Minibinder designs against a Tripterygium wilfordii lipid-transfer protein

The target is a non-specific lipid-transfer protein from Tripterygium wilfordii.

Target sequence: MSQSVWFLALFLFLFSRSALSETVNETSCSTIIQDVFPCLDFVDGSSKYPSTACCYGVKGISDSVNDKGDRKAICECLKNTLSSLGTAYDPNLVSQLPAMCGVPITIPPIKGDTDCTE

Starting binder sequence: DKHIMRMVWFELILTINLIKDGVNIPKEEMRGKKEMMKRARRELKRRGLLDEVLQRNFDAFFKAVDEYLSQ

Structure prediction before any mutation:
Amino acid sequence: MSQSVWFLALFLFLFSRSALSETVNETSCSTIIQDVFPCLDFVDGSSKYPSTACCYGVKGISDSVNDKGDRKAICECLKNTLSSLGTAYDPNLVSQLPAMCGVPITIPPIKGDTDCTE
Amino acid sequence: DKHIMRMVWFELILTINLIKDGVNIPKEEMRGKKEMMKRARRELKRRGLLDEVLQRNFDAFFKAVDEYLSQ
């Protein structure tokens, strides 16, 4: 029991250092992954509302969108990221995030076969 | 158990994408991540939590990290 806490503490230490790393571009997938991580409790149905941290991340993603290429890159990143997730999530909850966070972007229901060419 | 698997998943996927994005991670730090993820995989397997999806994420992580360290 306590040995598992040691591993978790080490993960949190490494996680904190990784979160301090800066990305080389605004639409990088590593940045998007960091932004979306707080939203997982909402998109898997565990929380009724997205958290403040989740909405801050959604706003960060929205602020990085300048053109259609950015939208495609974000969509592809989210598709690949969420498809690698081992637990179920609801693609329709993913699409509801912008409206629930008051962010003026459109995200389709993301699943493995989503067409990101919009 | 969901939280533990999710935290491990996040570290695996973030590291892979930091490498792809060209972020400079000191090799000593990357070696530490590799060792910690080896221990995490062993523990998840012992607990019966290492499903097929998570195994593929580990495999991708180790491939990316080994390539990074070989440069």

All structures and effects described here come from a predictive model, and real binding may differ.

The first design makes the replacement p.Leu18Gln in the starting binder, which serves as the parent sequence until a better design displaces it. Leu18, on the binder's first helix, rests against target Ser30. Predicted affinity is essentially unchanged, and the replacement is not kept. The binder shifts and the glutamine only grazes Ser30, which suggests that the leucine contact contributes little.

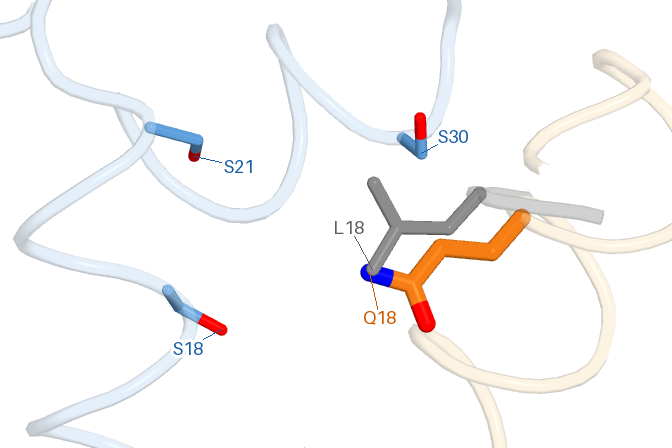
The replacement p.Leu18Gln, with the old side chain in gray, the new one in orange and target Ser18, Ser21 and Ser30 in blue. Here and below, any dashes link polar atoms that lie close in one sampled model; the description keeps to bonds found in a majority of the models.

Next, p.Arg6Val + p.Phe10Leu + p.Leu14Met alters successive turns of the first helix. Binder Arg6 lies against target Phe37 and Leu40, forms salt bridges with Asp41 and Asp44, and hydrogen-bonds to Thr87. Binder Phe10 contacts target Phe15, Ile33, Gln34 and Phe37, while binder Leu14 meets target Ser30 and Gln34. The result is a large predicted loss, and the parent sequence stands. The model cannot place this binder reliably. Losing both charge pairing and an aromatic ring is a plausible cause, but no single replacement can be blamed.

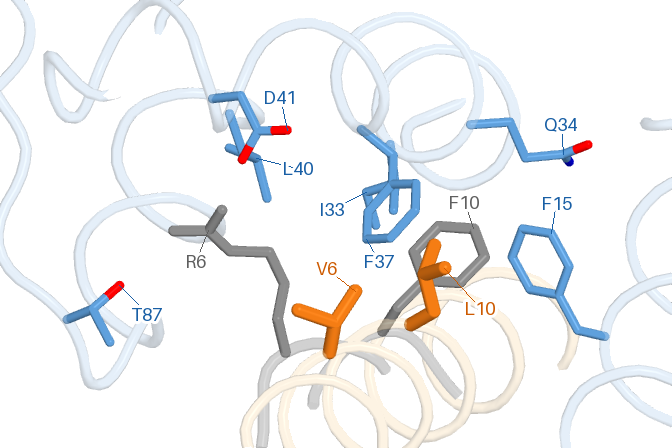
The replacements p.Arg6Val + p.Phe10Leu, superimposed on the parent pose near target Ile33, Phe37, Leu40 and Asp41.

With p.Phe10Tyr, a hydroxyl is added to the binder ring that sits among target Phe15, Ile33, Gln34 and Phe37. Predicted affinity increases, and this design becomes the parent sequence. In a shifted pose, the tyrosine leaves Phe15 but holds the other contacts. It probably preserves aromatic packing while offering a more polar edge, although no new hydrogen bond appears to explain the gain.

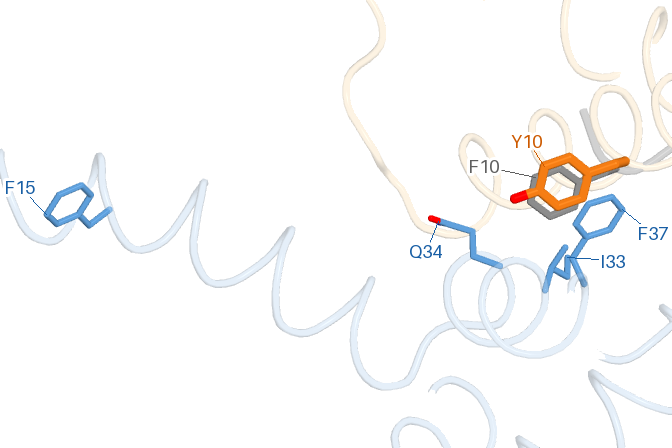
The replacement p.Phe10Tyr among target Phe15, Ile33, Gln34 and Phe37.

One turn along, p.Ile13Phe enlarges a binder side chain that touches target Ile33. Predicted affinity is much lower, so isoleucine stays. The phenylalanine reaches target Thr81 and Ser84 as well as Ile33, but the binder moves and its Val53 loses contact with target Gly86. The ring may be too bulky to fit without disturbing its surroundings, so extra contacts at one position need not help the whole interface.

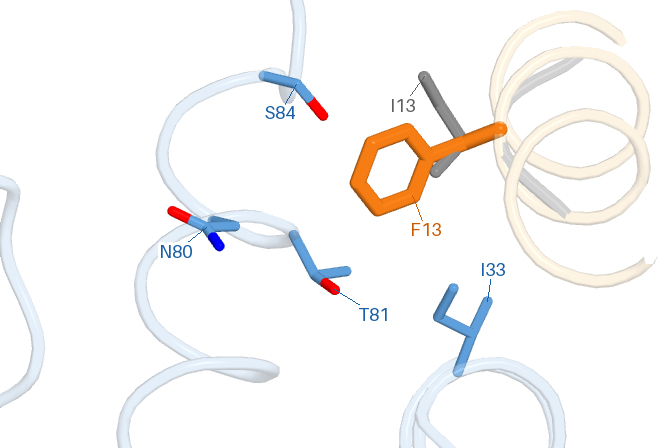
The replacement p.Ile13Phe near target Ile33, Asn80, Thr81 and Ser84, with the parent superimposed on the new pose.

The replacement p.Glu11Gln removes the charge from a first-helix residue with no persistent target contact. It is computed to be neutral and is set aside. The pose shifts, but the glutamine finds no partner either, so this charge seems to matter little.

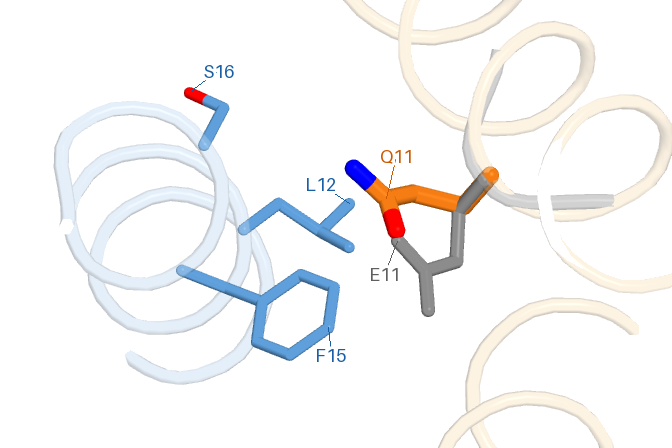
The replacement p.Glu11Gln with target Leu12, Phe15 and Ser16, the parent overlaid on the new pose.

In p.Arg6Ile + p.Asn17Trp + p.Leu18Met, all the changes fall on the first helix. Binder Arg6 contacts target Phe37 and Leu40 and pairs with Asp41 and Asp44. Binder Asn17 fits against target Cys29, Ser30 and Ile33, and binder Leu18 also touches that serine. The modelled interface deteriorates sharply, and the design is dropped. No dependable binding arrangement emerges. Isoleucine cannot form the arginine's salt bridges, and tryptophan may crowd the asparagine's site, but these possible effects cannot be separated.

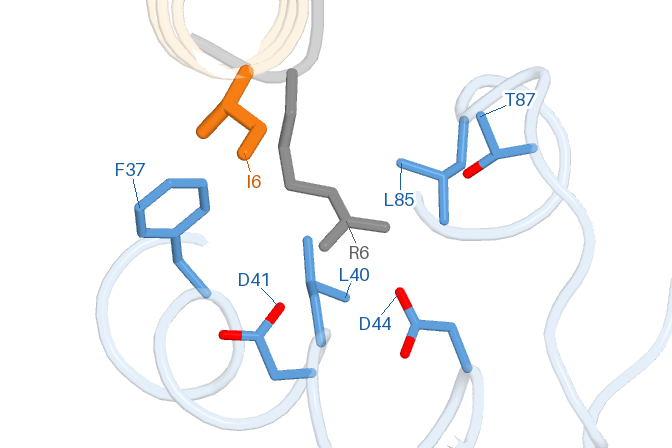
The replacement p.Arg6Ile, superimposed on the parent pose near target Phe37, Leu40, Asp41 and Asp44.

The design p.Glu11Gln + p.Leu18Gln + p.Val53Gln combines two earlier replacements with one on the third helix. Binder Glu11 has no steady partner, Leu18 touches target Ser30, and Val53 touches target Gly86. The combination is computed to be favorable, and all three enter the parent sequence. Gln11 remains free, Gln18 brushes target Ser30 and Gln34, and Gln53 lies against target Ser84 as well as Gly86. A longer, polar side chain may suit this region where a target helix gives way to a loop. The other two replacements are neutral alone, which points toward Gln53, but it is not tested separately and the gain belongs to the set.

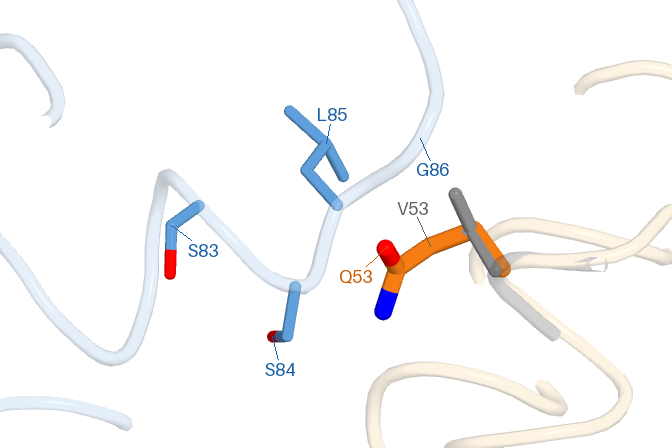
The replacement p.Val53Gln beside target Ser83, Ser84, Leu85 and Gly86.

On the binder's second helix, p.Lys38Glu reverses the charge of a residue that makes no lasting target contact. Predicted affinity holds level, and lysine is retained. Although the pose shifts, the glutamate also stays clear of the target, which probably explains the indifference to charge.

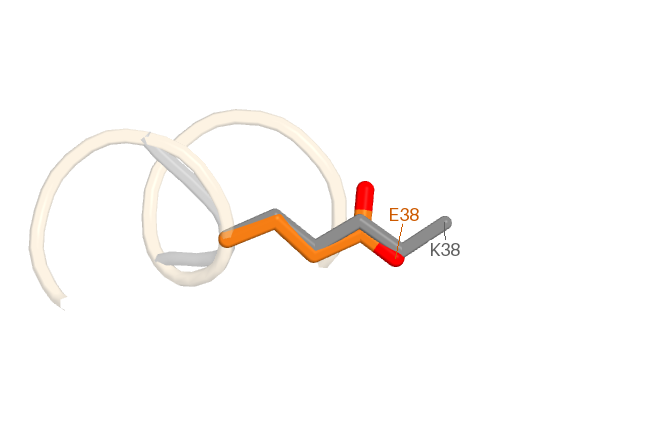
The replacement p.Lys38Glu, with the parent overlaid on the new pose and no target residue near enough to draw.

The replacement p.Ser70Ala removes a hydroxyl near the binder's C-terminus, where the serine has no regular target partner. There is no clear predicted gain or loss, and the parent sequence is unchanged. The alanine makes no contact either. Elsewhere, binder Arg6 gains a hydrogen bond to target Thr87 while binder Gln53 loses target Gly86, changes that may be minor or may offset each other.

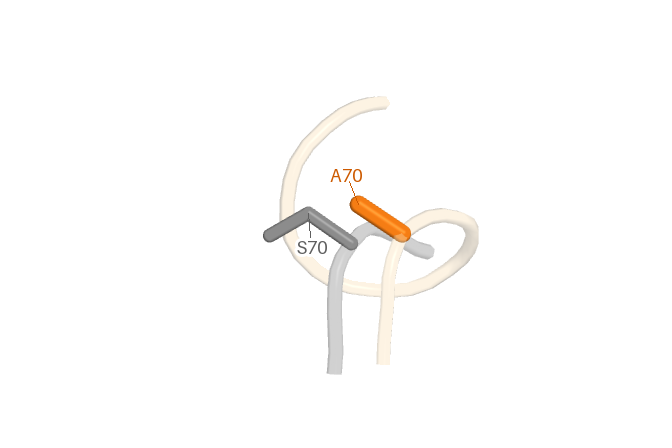
The replacement p.Ser70Ala, with no target residue close enough to show.

Near the N-terminus, p.Lys2Arg exchanges one basic residue for another. Binder Lys2 forms a salt bridge with target Asp44 and a hydrogen bond with target Ser46. Predicted affinity is about the same, so lysine remains. Arginine reproduces both interactions, and its larger charged group appears to add nothing.

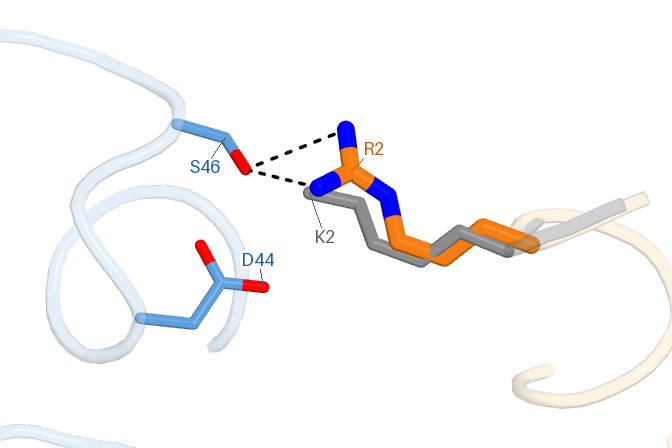
The replacement p.Lys2Arg beside target Asp44 and Ser46, with the parent superimposed on the new pose.

The following design is p.Trp9Leu + p.Ile13Val + p.Asp21Phe. Binder Trp9 nestles among target Phe37, Leu40, Thr81 and Leu85 and hydrogen-bonds to the side chain and backbone of Ser84. Binder Ile13 touches target Ile33, while binder Asp21 meets target Ser28 and hydrogen-bonds to the side chain and backbone of Ser30. Predicted affinity decreases steeply, and none of the replacements is kept. The model finds no convincing placement for the binder. Together the changes shrink hydrophobic side chains and remove hydrogen-bonding groups, and either could account for the loss.

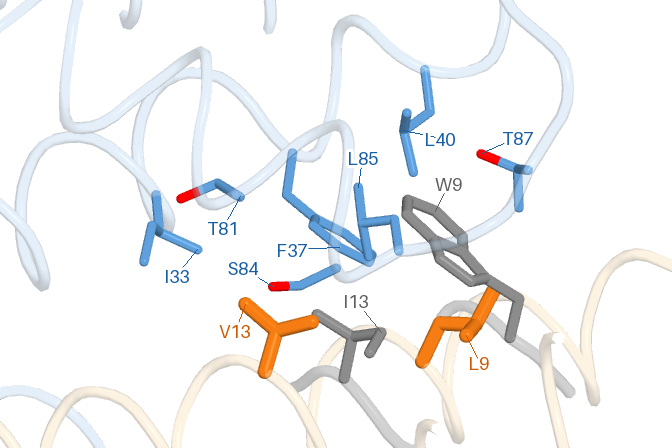
The replacements p.Trp9Leu + p.Ile13Val near target Ile33, Phe37, Leu40, Thr81, Ser84 and Leu85.

The single replacement p.Trp9Tyr substitutes another aromatic ring for the indole that contacts target Phe37, Leu40, Thr81, Ser84 and Leu85. It is computed to be strongly unfavorable, and tryptophan stays. The tyrosine touches only target Leu85 and Gly86, with no hydrogen bonds to Ser84. Binder Ile13 picks up target Ser84, but binder Tyr10 loses target Gln34, and binder Gln53 loses target Ser84 and Gly86. The larger indole seems necessary to span the gap between the target's Phe37 and Ser84 helices while positioning a hydrogen-bond donor.

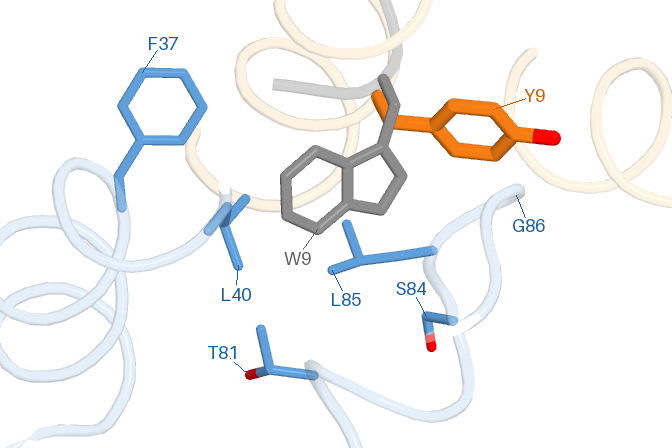
The replacement p.Trp9Tyr with target Phe37, Leu40, Thr81, Ser84, Leu85 and Gly86.

In p.Lys2Ala + p.Tyr10Arg + p.Ile13Leu, the original lysine engages target Asp44 and Ser46, the tyrosine covers target Ile33, Gln34 and Phe37, and the isoleucine adjoins target Ile33. A large predicted loss follows, leaving the parent sequence in place. The binder's position is too uncertain for contacts to be assigned. Possible contributors include the missing salt bridge, a charge placed against a largely hydrophobic patch, and altered branching at binder position 13.

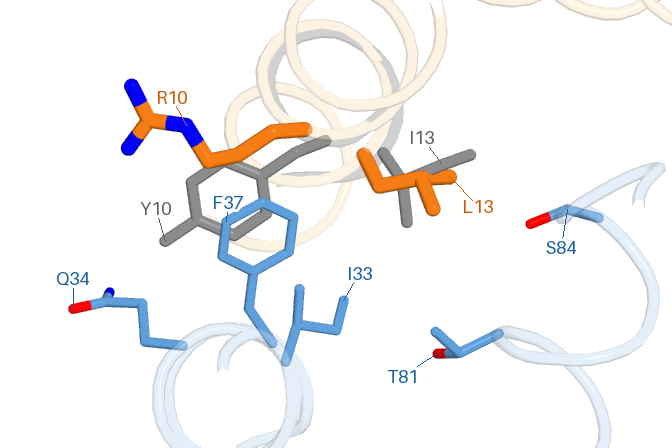
The replacements p.Tyr10Arg + p.Ile13Leu, overlaid on the parent pose near target Ile33, Gln34, Phe37, Thr81 and Ser84.

With p.Tyr10Met, a flexible hydrophobic chain takes the place of the binder ring on target Ile33, Gln34 and Phe37. Predicted affinity is far lower, and tyrosine is retained. Methionine touches the same residues, so the contacts alone do not explain the result. Since phenylalanine also supports an interface here, a flat, rigid ring probably provides packing that a flexible chain cannot.

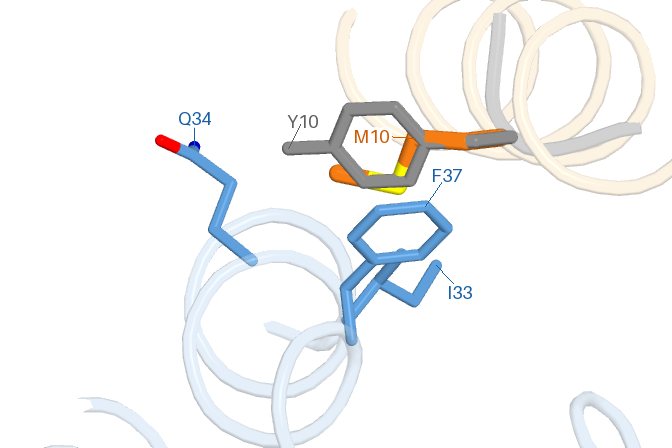
The replacement p.Tyr10Met against target Ile33, Gln34 and Phe37.

The replacement p.Asp21Asn neutralizes the binder carboxylate that sits by target Ser28 and hydrogen-bonds to the side chain and backbone of target Ser30. The modelled interface deteriorates greatly, so aspartate stays. Asparagine keeps the Ser28 contact and the bond to the Ser30 side chain but loses the backbone bond. This site lies at the start of a target helix, where exposed backbone NH groups generally favor a negatively charged acceptor. That may be why an amide of nearly identical shape is a poor substitute.

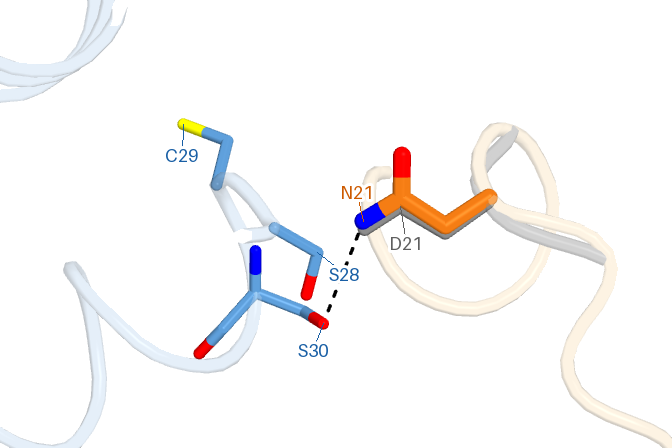
The replacement p.Asp21Asn beside target Ser28, Cys29 and Ser30, with the parent overlaid on the new pose.

The design p.Met5Arg puts a long, basic side chain at a first-helix position where methionine has no stable target contact. Predicted affinity is higher, and Arg5 joins the parent sequence. It hydrogen-bonds to the backbone of target Leu85. Binder Lys2 also gains a salt bridge with target Asp41, and binder Trp9 now presses against target Ser84. The new bond may help settle this end of the helix and reinforce neighboring interactions.

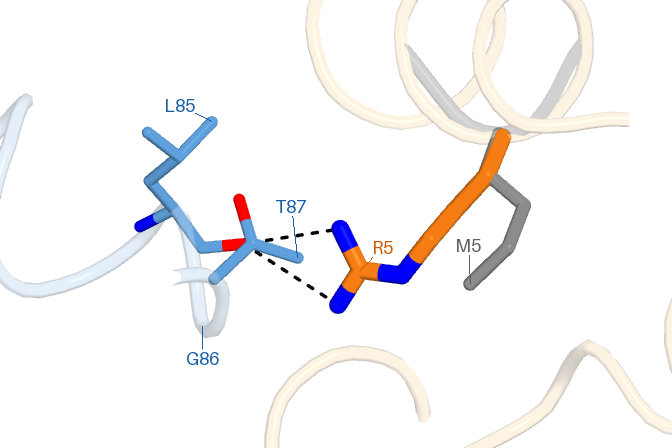
The replacement p.Met5Arg near target Leu85, Gly86 and Thr87, with the parent superimposed on the new pose.

The combination p.Asn17Leu + p.Glu29Ser + p.Arg47Met spans the binder's first and second helices. Asn17 contacts target Cys29, Ser30 and Ile33, binder Glu29 only skims target Ser18, and binder Arg47 has no consistent partner. Predicted affinity decreases, and the design is not carried forward. Leu17 keeps the asparagine's neighbors, Ser29 is free, and Met47 reaches target Val5. However, binder Lys2 loses target Asp41, Trp9 loses its packing against target Ser84, and Ile13 parts from target Ile33. The first helix seems less well seated, although the responsible replacement is unclear.

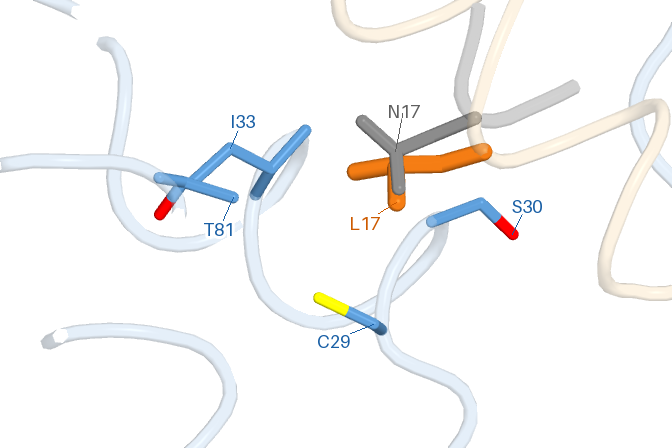
The replacement p.Asn17Leu with target Cys29, Ser30, Ile33 and Thr81.

The replacement p.Lys2Arg returns in the parent sequence carrying Arg5, where binder Lys2 pairs with target Asp41 and Asp44 and hydrogen-bonds to Ser46. Here it is computed to be unfavorable, and lysine is kept. Arginine preserves the salt bridges but loses the Ser46 bond, which it retains in the earlier, neutral design. That difference may explain the loss, and it suggests that even a conservative exchange depends on its surroundings.

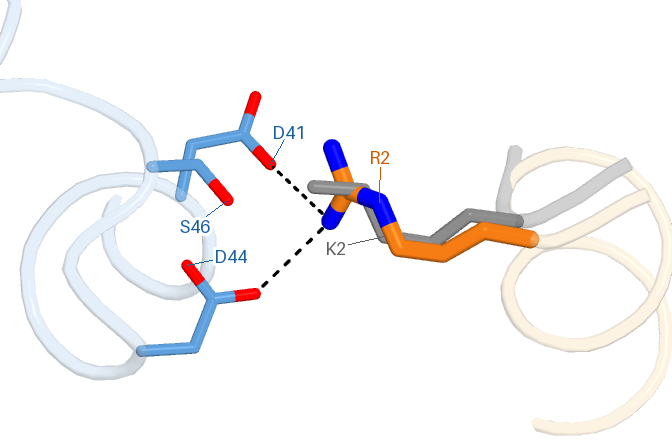
The replacement p.Lys2Arg beside target Asp41, Asp44 and Ser46.

On the second helix, p.Met36Trp enlarges a binder residue with no sustained target contact in the parent sequence. The modelled interface neither improves nor deteriorates appreciably, and methionine remains. Tryptophan also fails to engage the target, so its extra surface apparently goes unused.

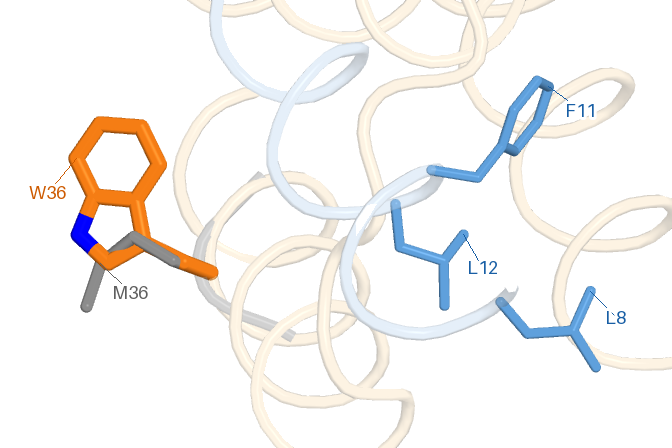
The replacement p.Met36Trp with target Leu8, Phe11 and Leu12.

The best design overall is p.Met5Arg + p.Phe10Tyr + p.Glu11Gln + p.Leu18Gln + p.Val53Gln. Its predicted affinity is much higher than that of the starting binder, and its interface is modelled with confidence.

Final binder sequence: DKHIRRMVWYQLILTINQIKDGVNIPKEEMRGKKEMMKRARRELKRRGLLDEQLQRNFDAFFKAVDEYLSQ

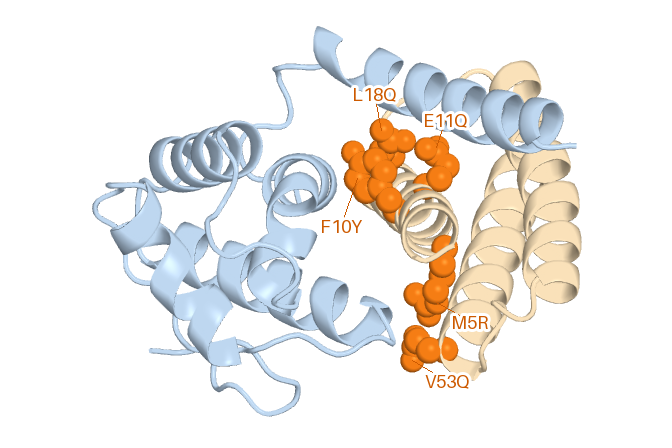
The whole final complex, with the target in pale blue, the binder in pale orange and side chains that differ from the start as orange spheres.

The predictions favor a binder whose first helix presents an aromatic center flanked by polar anchors. At the center, tryptophan at binder position 9 links target Phe37 and Leu40 with Thr81, Ser84 and Leu85. Position 10 calls for an aromatic ring on target Ile33, Gln34 and Phe37, with tyrosine preferred to phenylalanine, and position 13 is best left as isoleucine. At one end, binder Asp21 accepts hydrogen bonds from target Ser30 and the backbone of Cys29. At the other, binder Lys2 and Arg6 pair with target Asp41 and Asp44, while binder Arg5 reaches the backbone of target Leu85.

Binder Met7, Leu14 and Asn17 complete the packing along the first helix, and binder Gln53 and Asn57 support it around target Ser84. The evidence for Arg6, Leu14, Asn17 and Gln53 comes only from contacts and combined replacements, and that for Met7 and Asn57 from contacts alone. The predictions argue against a smaller ring at binder position 9, a nonaromatic residue at 10, a bulky ring at 13, a neutral amide at 21, and arginine at 2 alongside Arg5. The single replacements at binder positions 11, 18, 36, 38 and 70 leave predicted affinity about the same, making these the likeliest places to tolerate variation.